Client: The target is FecR protein domain-containing protein from Synechocystis.

Target sequence: MITRSHLSNSQIRKILNLSLVGSAPLMALGWLVAPSQAQISQAVVQEILDGPQVYIEEIQAKVDDQAEFGQVIVTKESRAGILFNNGAAGRLSQNASVIVGQCVELERGKLLASGPVNGCMAGVSVAVTGTVYVMEKNEGQSGEIKVLEGAVLVSDPENPGQTTRVKAGEKVSVLEGILGSVIPMAPEELVALLSGSLFNGFSIPITPDGALQTMCSNLLPGLSCSTGGASYSPPIPIPSLPVSIPLPRFGF

Starting binder: FSEQYEFMRYLREFRKVIKALEKPKSKEAKKAEKKVRKFWKEIRKSRDIEEARKKYKFMKKLLKELK

The predicted pose of the binder on its target:
Amino acid sequence: MITRSHLSNSQIRKILNLSLVGSAPLMALGWLVAPSQAQISQAVVQEILDGPQVYIEEIQAKVDDQAEFGQVIVTKESRAGILFNNGAAGRLSQNASVIVGQCVELERGKLLASGPVNGCMAGVSVAVTGTVYVMEKNEGQSGEIKVLEGAVLVSDPENPGQTTRVKAGEKVSVLEGILGSVIPMAPEELVALLSGSLFNGFSIPITPDGALQTMCSNLLPGLSCSTGGASYSPPIPIPSLPVSIPLPRFGF
Amino acid sequence: FSEQYEFMRYLREFRKVIKALEKPKSKEAKKAEKKVRKFWKEIRKSRDIEEARKKYKFMKKLLKELK
Repeated sequence: MITRSHLSNSQIRKILNLSLVGSAPLMALGWLVAPSQAQISQAVVQEILDGPQVYIEEIQAKVDDQAEFGQVIVTKESRAGILFNNGAAGRLSQNASVIVGQCVELERGKLLASGPVNGCMAGVSVAVTGTVYVMEKNEGQSGEIKVLEGAVLVSDPENPGQTTRVKAGEKVSVLEGILGSVIPMAPEELVALLSGSLFNGFSIPITPDGALQTMCSNLLPGLSCSTGGASYSPPIPIPSLPVSIPLPRFGF
Repeated sequence: FSEQYEFMRYLREFRKVIKALEKPKSKEAKKAEKKVRKFWKEIRKSRDIEEARKKYKFMKKLLKELK
């Protein structure tokens, strides 16, 4: 029992780290549990929308085809839903290119990621534990990271000890590894994203509760936006969300 | 997380070199492509950053010998 009159932040972190590690025998069991979180080794094309123009290594893909570690998935006029081997999900916009890897690298277009999927683009890396976020890559080494649920840590690989936290409802711009200020997404930007091509038409739902709560709070101040489910119906009509329609039907 | 980015950079560089070596029809370019493609497959399987660093350096040396 510690009766010290003050604990510094470093002592609190040390105590928390010891608690997270647990007893010595659990250290070995911890290794057995941890592999599922770190090991993206393949991605399966789960859905193909808007025509057949999805390719793995320049070969036209069909639903259930697999991209192995280090292979590239490209979309042209089509969109794709992807399932990673660790159970995480991804969605590619039209005109997108990603490399399957330990971080999924977005070379072009937009990637929606749900679950434990680290990302990289435009000279930064994005670390997650279980997040819904969007990477948007522009020409050159620029883009944006938009978080819809949970939070991400964004870092410049050349300064890995310096991370920027981006929370649900926020975004950050990137230019050649340099981050802009973290700012909130405008309410209309959230609506456009949630009703856009990364959400509309897919059969397997991704429901970013954090973004939905943020959108509700911004559009309807003072109302409770505490539901965490598809059955939530705002008591006041939202222009893009009719009151009688469950939120999962919103662009999903 | 910088190591994940570094690894992806090596994968991208290997791919770029392989594509470049596919264009020339010379015997030397085909031999080099085969060796670089072998390294690329090996680091994809191992996913080991130290192996990737070593094979990246060897690839650069191989490319200098072509010049």

All structures and binding effects here are computed predictions, not experimental measurements.

Explain what W40R does to binding.

Consultant: It is predicted to enhance binding greatly, and becomes the current lead. On the binder's second helix, W40 only grazes target G70. Arginine forms a salt bridge with target E57 and a hydrogen bond to the G70 backbone, so a long, positive side chain appears to suit this acidic spot. Binder R15 meanwhile switches its salt bridge from target E57 to E107.

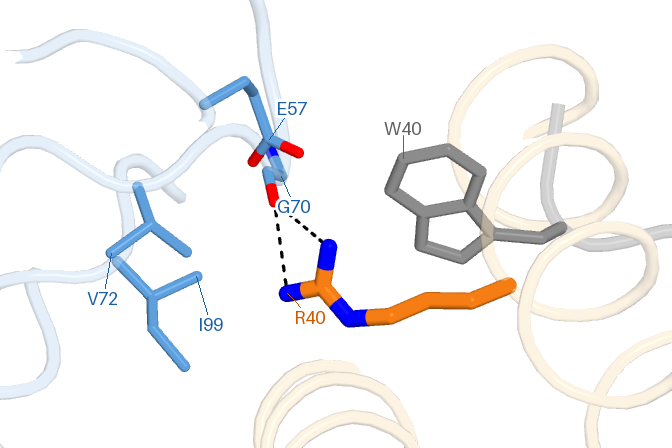
W40R near target E57, G70, V72 and I99, with the old side chain gray, the new one orange and target residues blue. Here and below, any dashes link polar atoms that lie close in one sampled model; the description keeps to bonds found in a majority of the models.

Client: Is the variant with Q4W, M8F, R15E and E22K a stronger binder than the current lead?

Consultant: No, it is predicted to be far weaker, with no reliable placement on the target. All these mutations lie in the first helix. In the lead, Q4 touches target Q102, M8 nestles against target I99, G101 and C103, and R15 pairs with target E107. Bulky rings may crowd the surface and E15 may repel E107, but the effects cannot be separated.

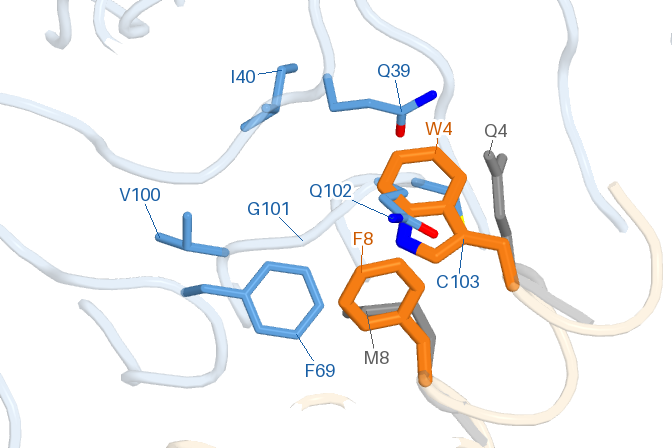
M8F and Q4W overlaid on the lead's pose, near target F69, G101, Q102 and C103.

Client: What's the verdict on E13S?

Consultant: Unfavourable, with weaker predicted binding. Neither side chain makes a lasting target contact from this first-helix position, and small contact changes elsewhere offer no clear explanation. Serine favours helices less than glutamate does, which could matter.

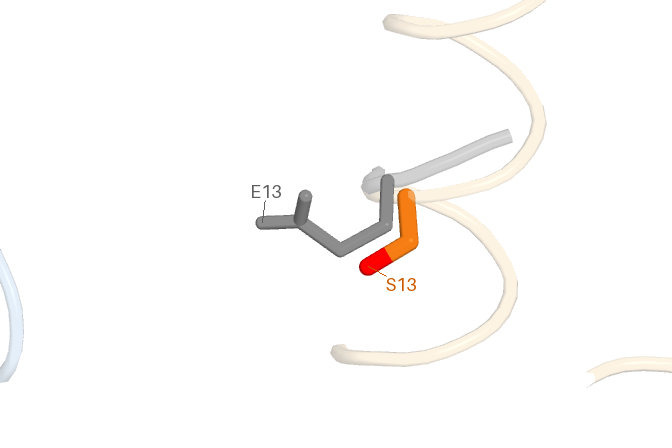
E13S, with no target residue close enough to draw.

Client: Consider M8I, K19R, R37K and R47S. Do they raise, lower or preserve binding?

Consultant: They lower predicted binding sharply, leaving no dependable pose. Branched isoleucine may fit the patch around target I99 less well than flexible methionine, and serine has less reach than R47, which rests against target F69. The other swaps keep their charge. No single mutation can be blamed.

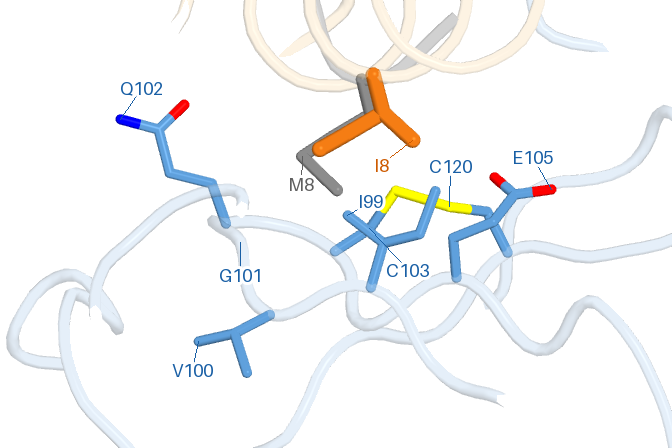
M8I overlaid on the lead's pose, near target I99, G101, C103 and C120.

Client: What does R44T do to binding?

Consultant: It severely impairs modelled binding, and the binder finds no convincing position. From the second helix, R44 forms a salt bridge with target E68 while lying along F69, G70 and Q71. Threonine probably lacks both the charge and the length for that job.

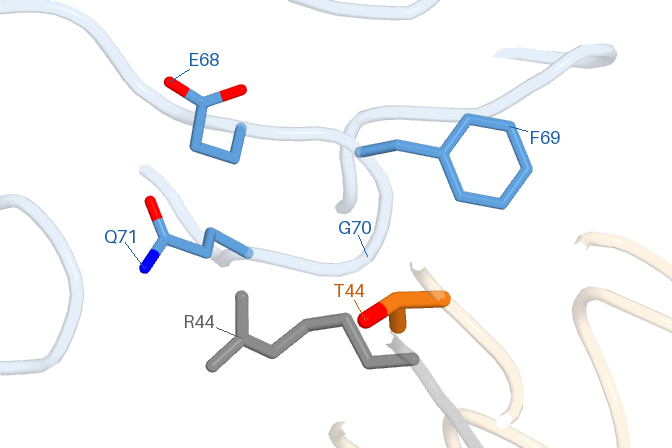
R44T beside target E68, F69, G70 and Q71.

Client: Does K41E make a stronger binder than the current lead?

Consultant: Yes, stronger by prediction, so it is carried forward. Neither residue at this second-helix position steadily touches the target. Binder R44 gains a hydrogen bond to the target F69 backbone, and binder K19 no longer sits close to the like-charged target R108, though R40 loses its bridge to target E57. Any benefit seems indirect.

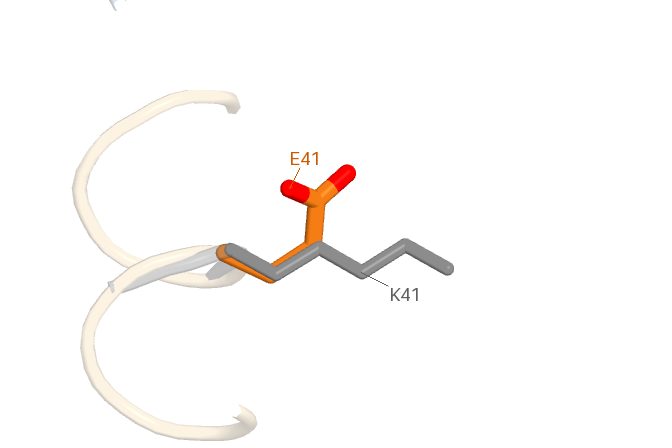
K41E, with no target residue near enough to show.

Client: What's the verdict on S2D, R15H and F58L together?

Consultant: Favourable: predicted binding improves, making this the current lead. H15 keeps arginine's contact with target V72 and E107, replacing the salt bridge to E107 with a hydrogen bond. Binder position 2 still just brushes target P157, and position 58, in the third helix, stays off the interface. Binder R37 and R40 also gain salt bridges to target E58 and E57, respectively. This variant alone cannot apportion the credit.

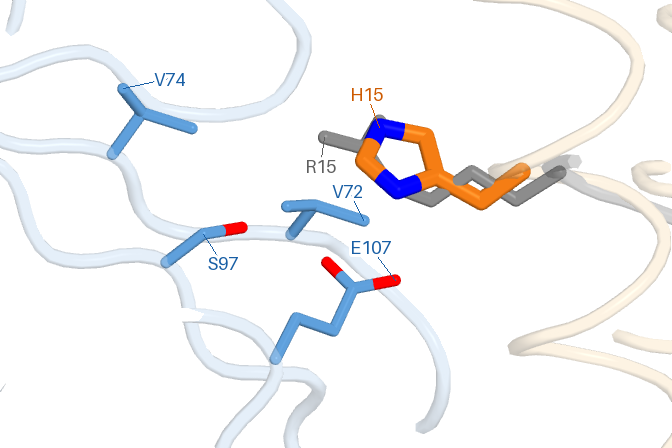
R15H among target V72, V74, S97 and E107.

Client: Consider H15R. Does it raise, lower or preserve binding?

Consultant: It lowers computed binding, so H15 stays. Arginine restores the salt bridge with target E107 and adds a hydrogen bond to target S97, but the pose shifts. This reversal isolates position 15 and suggests that compact histidine fits better here, even with arginine's extra bonding.

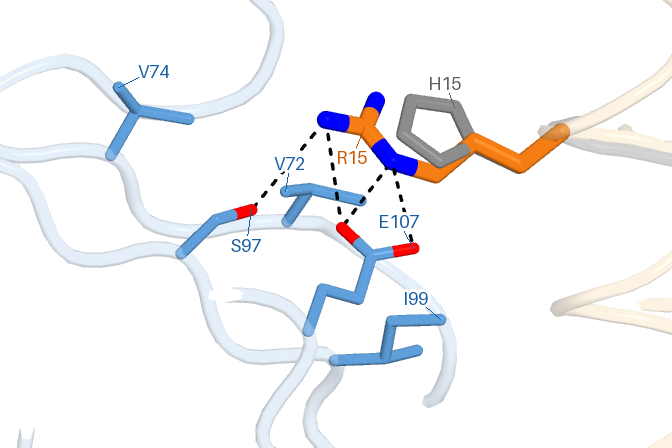
H15R near target V72, S97 and E107, with the old binder overlaid on the new pose.

Client: Explain what R12L, E22S and R44Y do to binding.

Consultant: They are expected to impair it badly, and no trustworthy pose emerges. Leucine cannot reproduce the salt bridge from first-helix R12 to target E105, nor tyrosine the one from R44 to target E68. Losing those charges is a plausible cause, though E22S may contribute too.

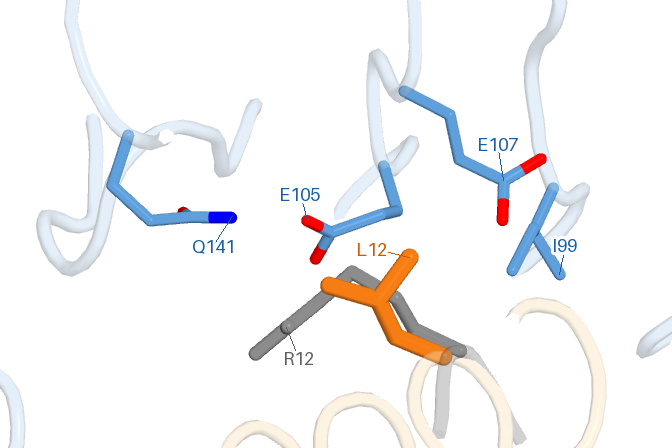
R12L overlaid on the lead's pose, near target I99, E105, E107 and Q141.

Client: Is the R47Q variant stronger than the current lead?

Consultant: No, it is about equivalent in the predictions, so the lead keeps R47. In the loop after the second helix, both side chains lean on target F69, suggesting that this contact needs no positive charge.

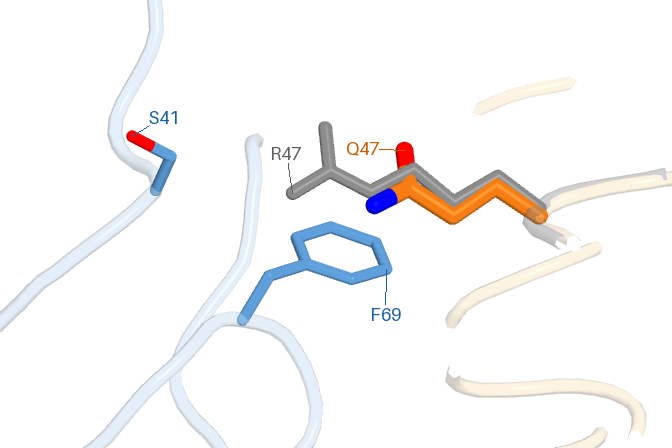
R47Q beside target S41 and F69.

Client: What's the verdict on E22L?

Consultant: Strongly unfavourable, with much weaker predicted binding and no settled pose. Binder E22 sits near target E58, so removing a like charge might look helpful. The contacts do not explain the loss.

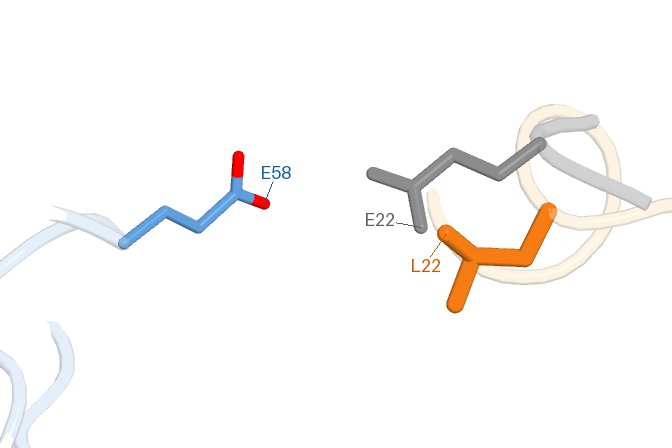
E22L overlaid on the lead's pose, near target E58.

Client: Consider F1M, K16E, V17A and R47Q. Do they raise, lower or preserve binding?

Consultant: They raise predicted binding, and all enter the current lead. At the binder's N-terminus, M1 reaches target E158, whereas F1 has no steady contact, although binder R9 loses its salt bridge to E158. In the first helix, E16 now skims target Q141, and position 17 stays clear of the target. Q47 still meets target F69. Since R47Q alone is neutral, the gain probably involves the other mutations.

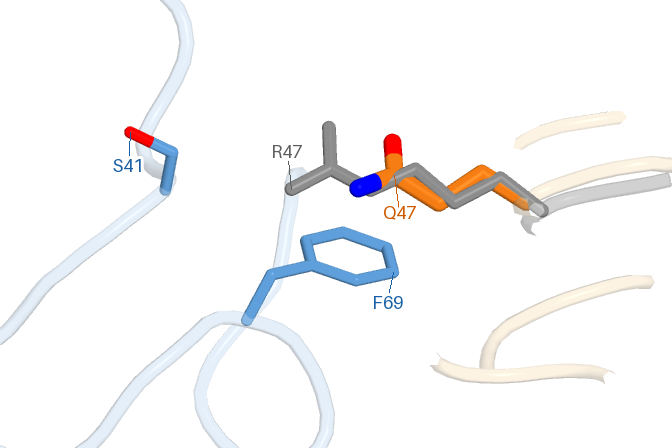
R47Q in this combined variant, beside target S41 and F69.

Client: What do M8N, R37Y and R44S do to binding?

Consultant: They greatly impair predicted binding, and the pose moves. N8 hydrogen-bonds to the backbone of target Q102 and C103 but gives up methionine's hydrophobic contacts with target F69 and I99. Y37 loses the bridge to target E58, and S44 the bridge to target E68. Binder H15 also parts from target E107. The new hydrogen bonds, including some from binder D2, apparently cannot compensate for these combined losses.

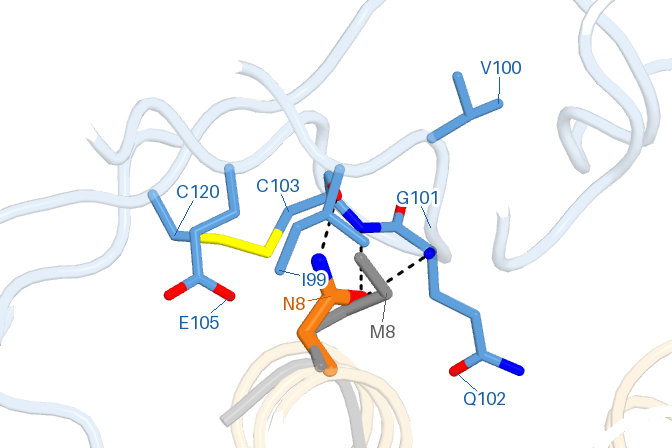
M8N near target I99, G101, Q102, C103 and C120.

Client: Is the H15L variant stronger than the current lead?

Consultant: No, far weaker in the modelling, without a credible pose. Leucine might cover target V72, but it cannot hydrogen-bond to target E107. Both histidine and arginine can, so this site seems to need a polar partner.

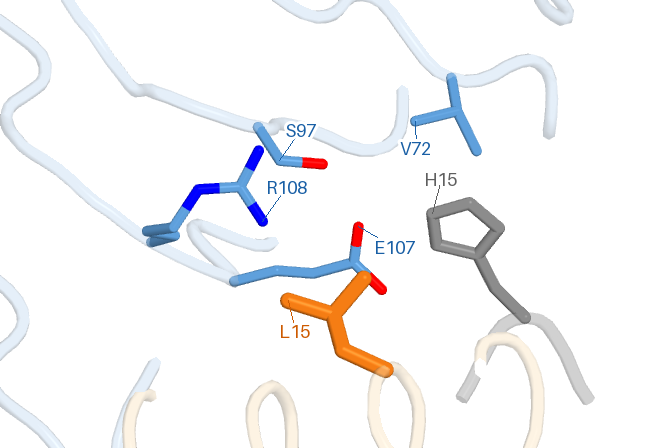
H15L overlaid on the lead's pose, near target V72, S97, E107 and R108.

Client: What's the verdict on L11Q?

Consultant: Unfavourable: predicted binding falls steeply, and the binder's placement becomes uncertain. In the first helix, L11 makes a hydrophobic contact with target I99. Glutamine probably puts a polar amide where it is poorly accommodated.

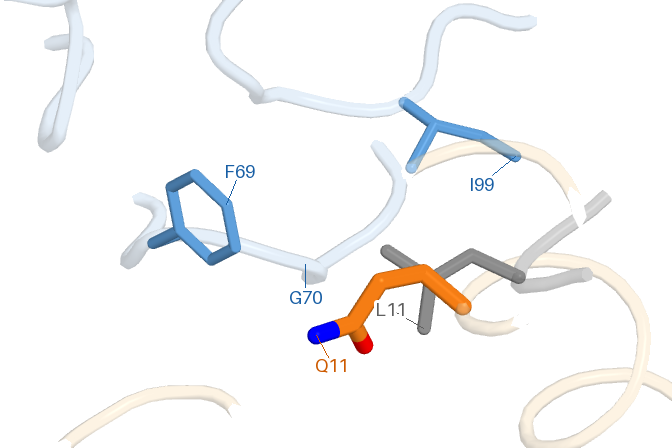
L11Q near target F69, G70 and I99.

Client: Which design is best overall?

Consultant: The current lead, carrying F1M, S2D, R15H, K16E, V17A, W40R, K41E, R47Q and F58L. It has a confidently modelled interface and is predicted to bind far better than the starting design.

Final binder: MDEQYEFMRYLREFHEAIKALEKPKSKEAKKAEKKVRKFREEIRKSQDIEEARKKYKLMKKLLKELK

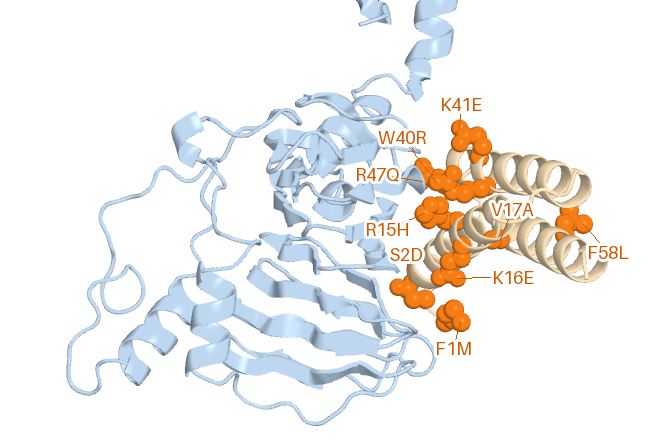
The final complex, with the target pale blue, the binder pale orange and side chains that differ from the start as orange spheres.

Client: What does this target want from a binder?

Consultant: The predictions favour a hydrophobic centre bordered by partners for the target's glutamates. Binder M8 and L11 cover the patch around target I99, with F7 against target F69 and Y5 against target C120, G123 and P157. The case for leucine at 11 is direct, whereas M8 is only ever replaced alongside other mutations.

Around that centre, they favour arginine at binder positions 40 and 44, facing target E57 and E68, and histidine at 15, facing target V72 and E107. Binder R12 pairs with target E105, and K19 and R37 with target E58, though their individual worth is untested. Binder position 47 accepts arginine or glutamine.

They argue against making position 11 polar, shortening and neutralising R44, or putting leucine at 15. They also favour keeping binder E13 and E22 and adopting E41, even though none of these makes a visibly helpful target contact.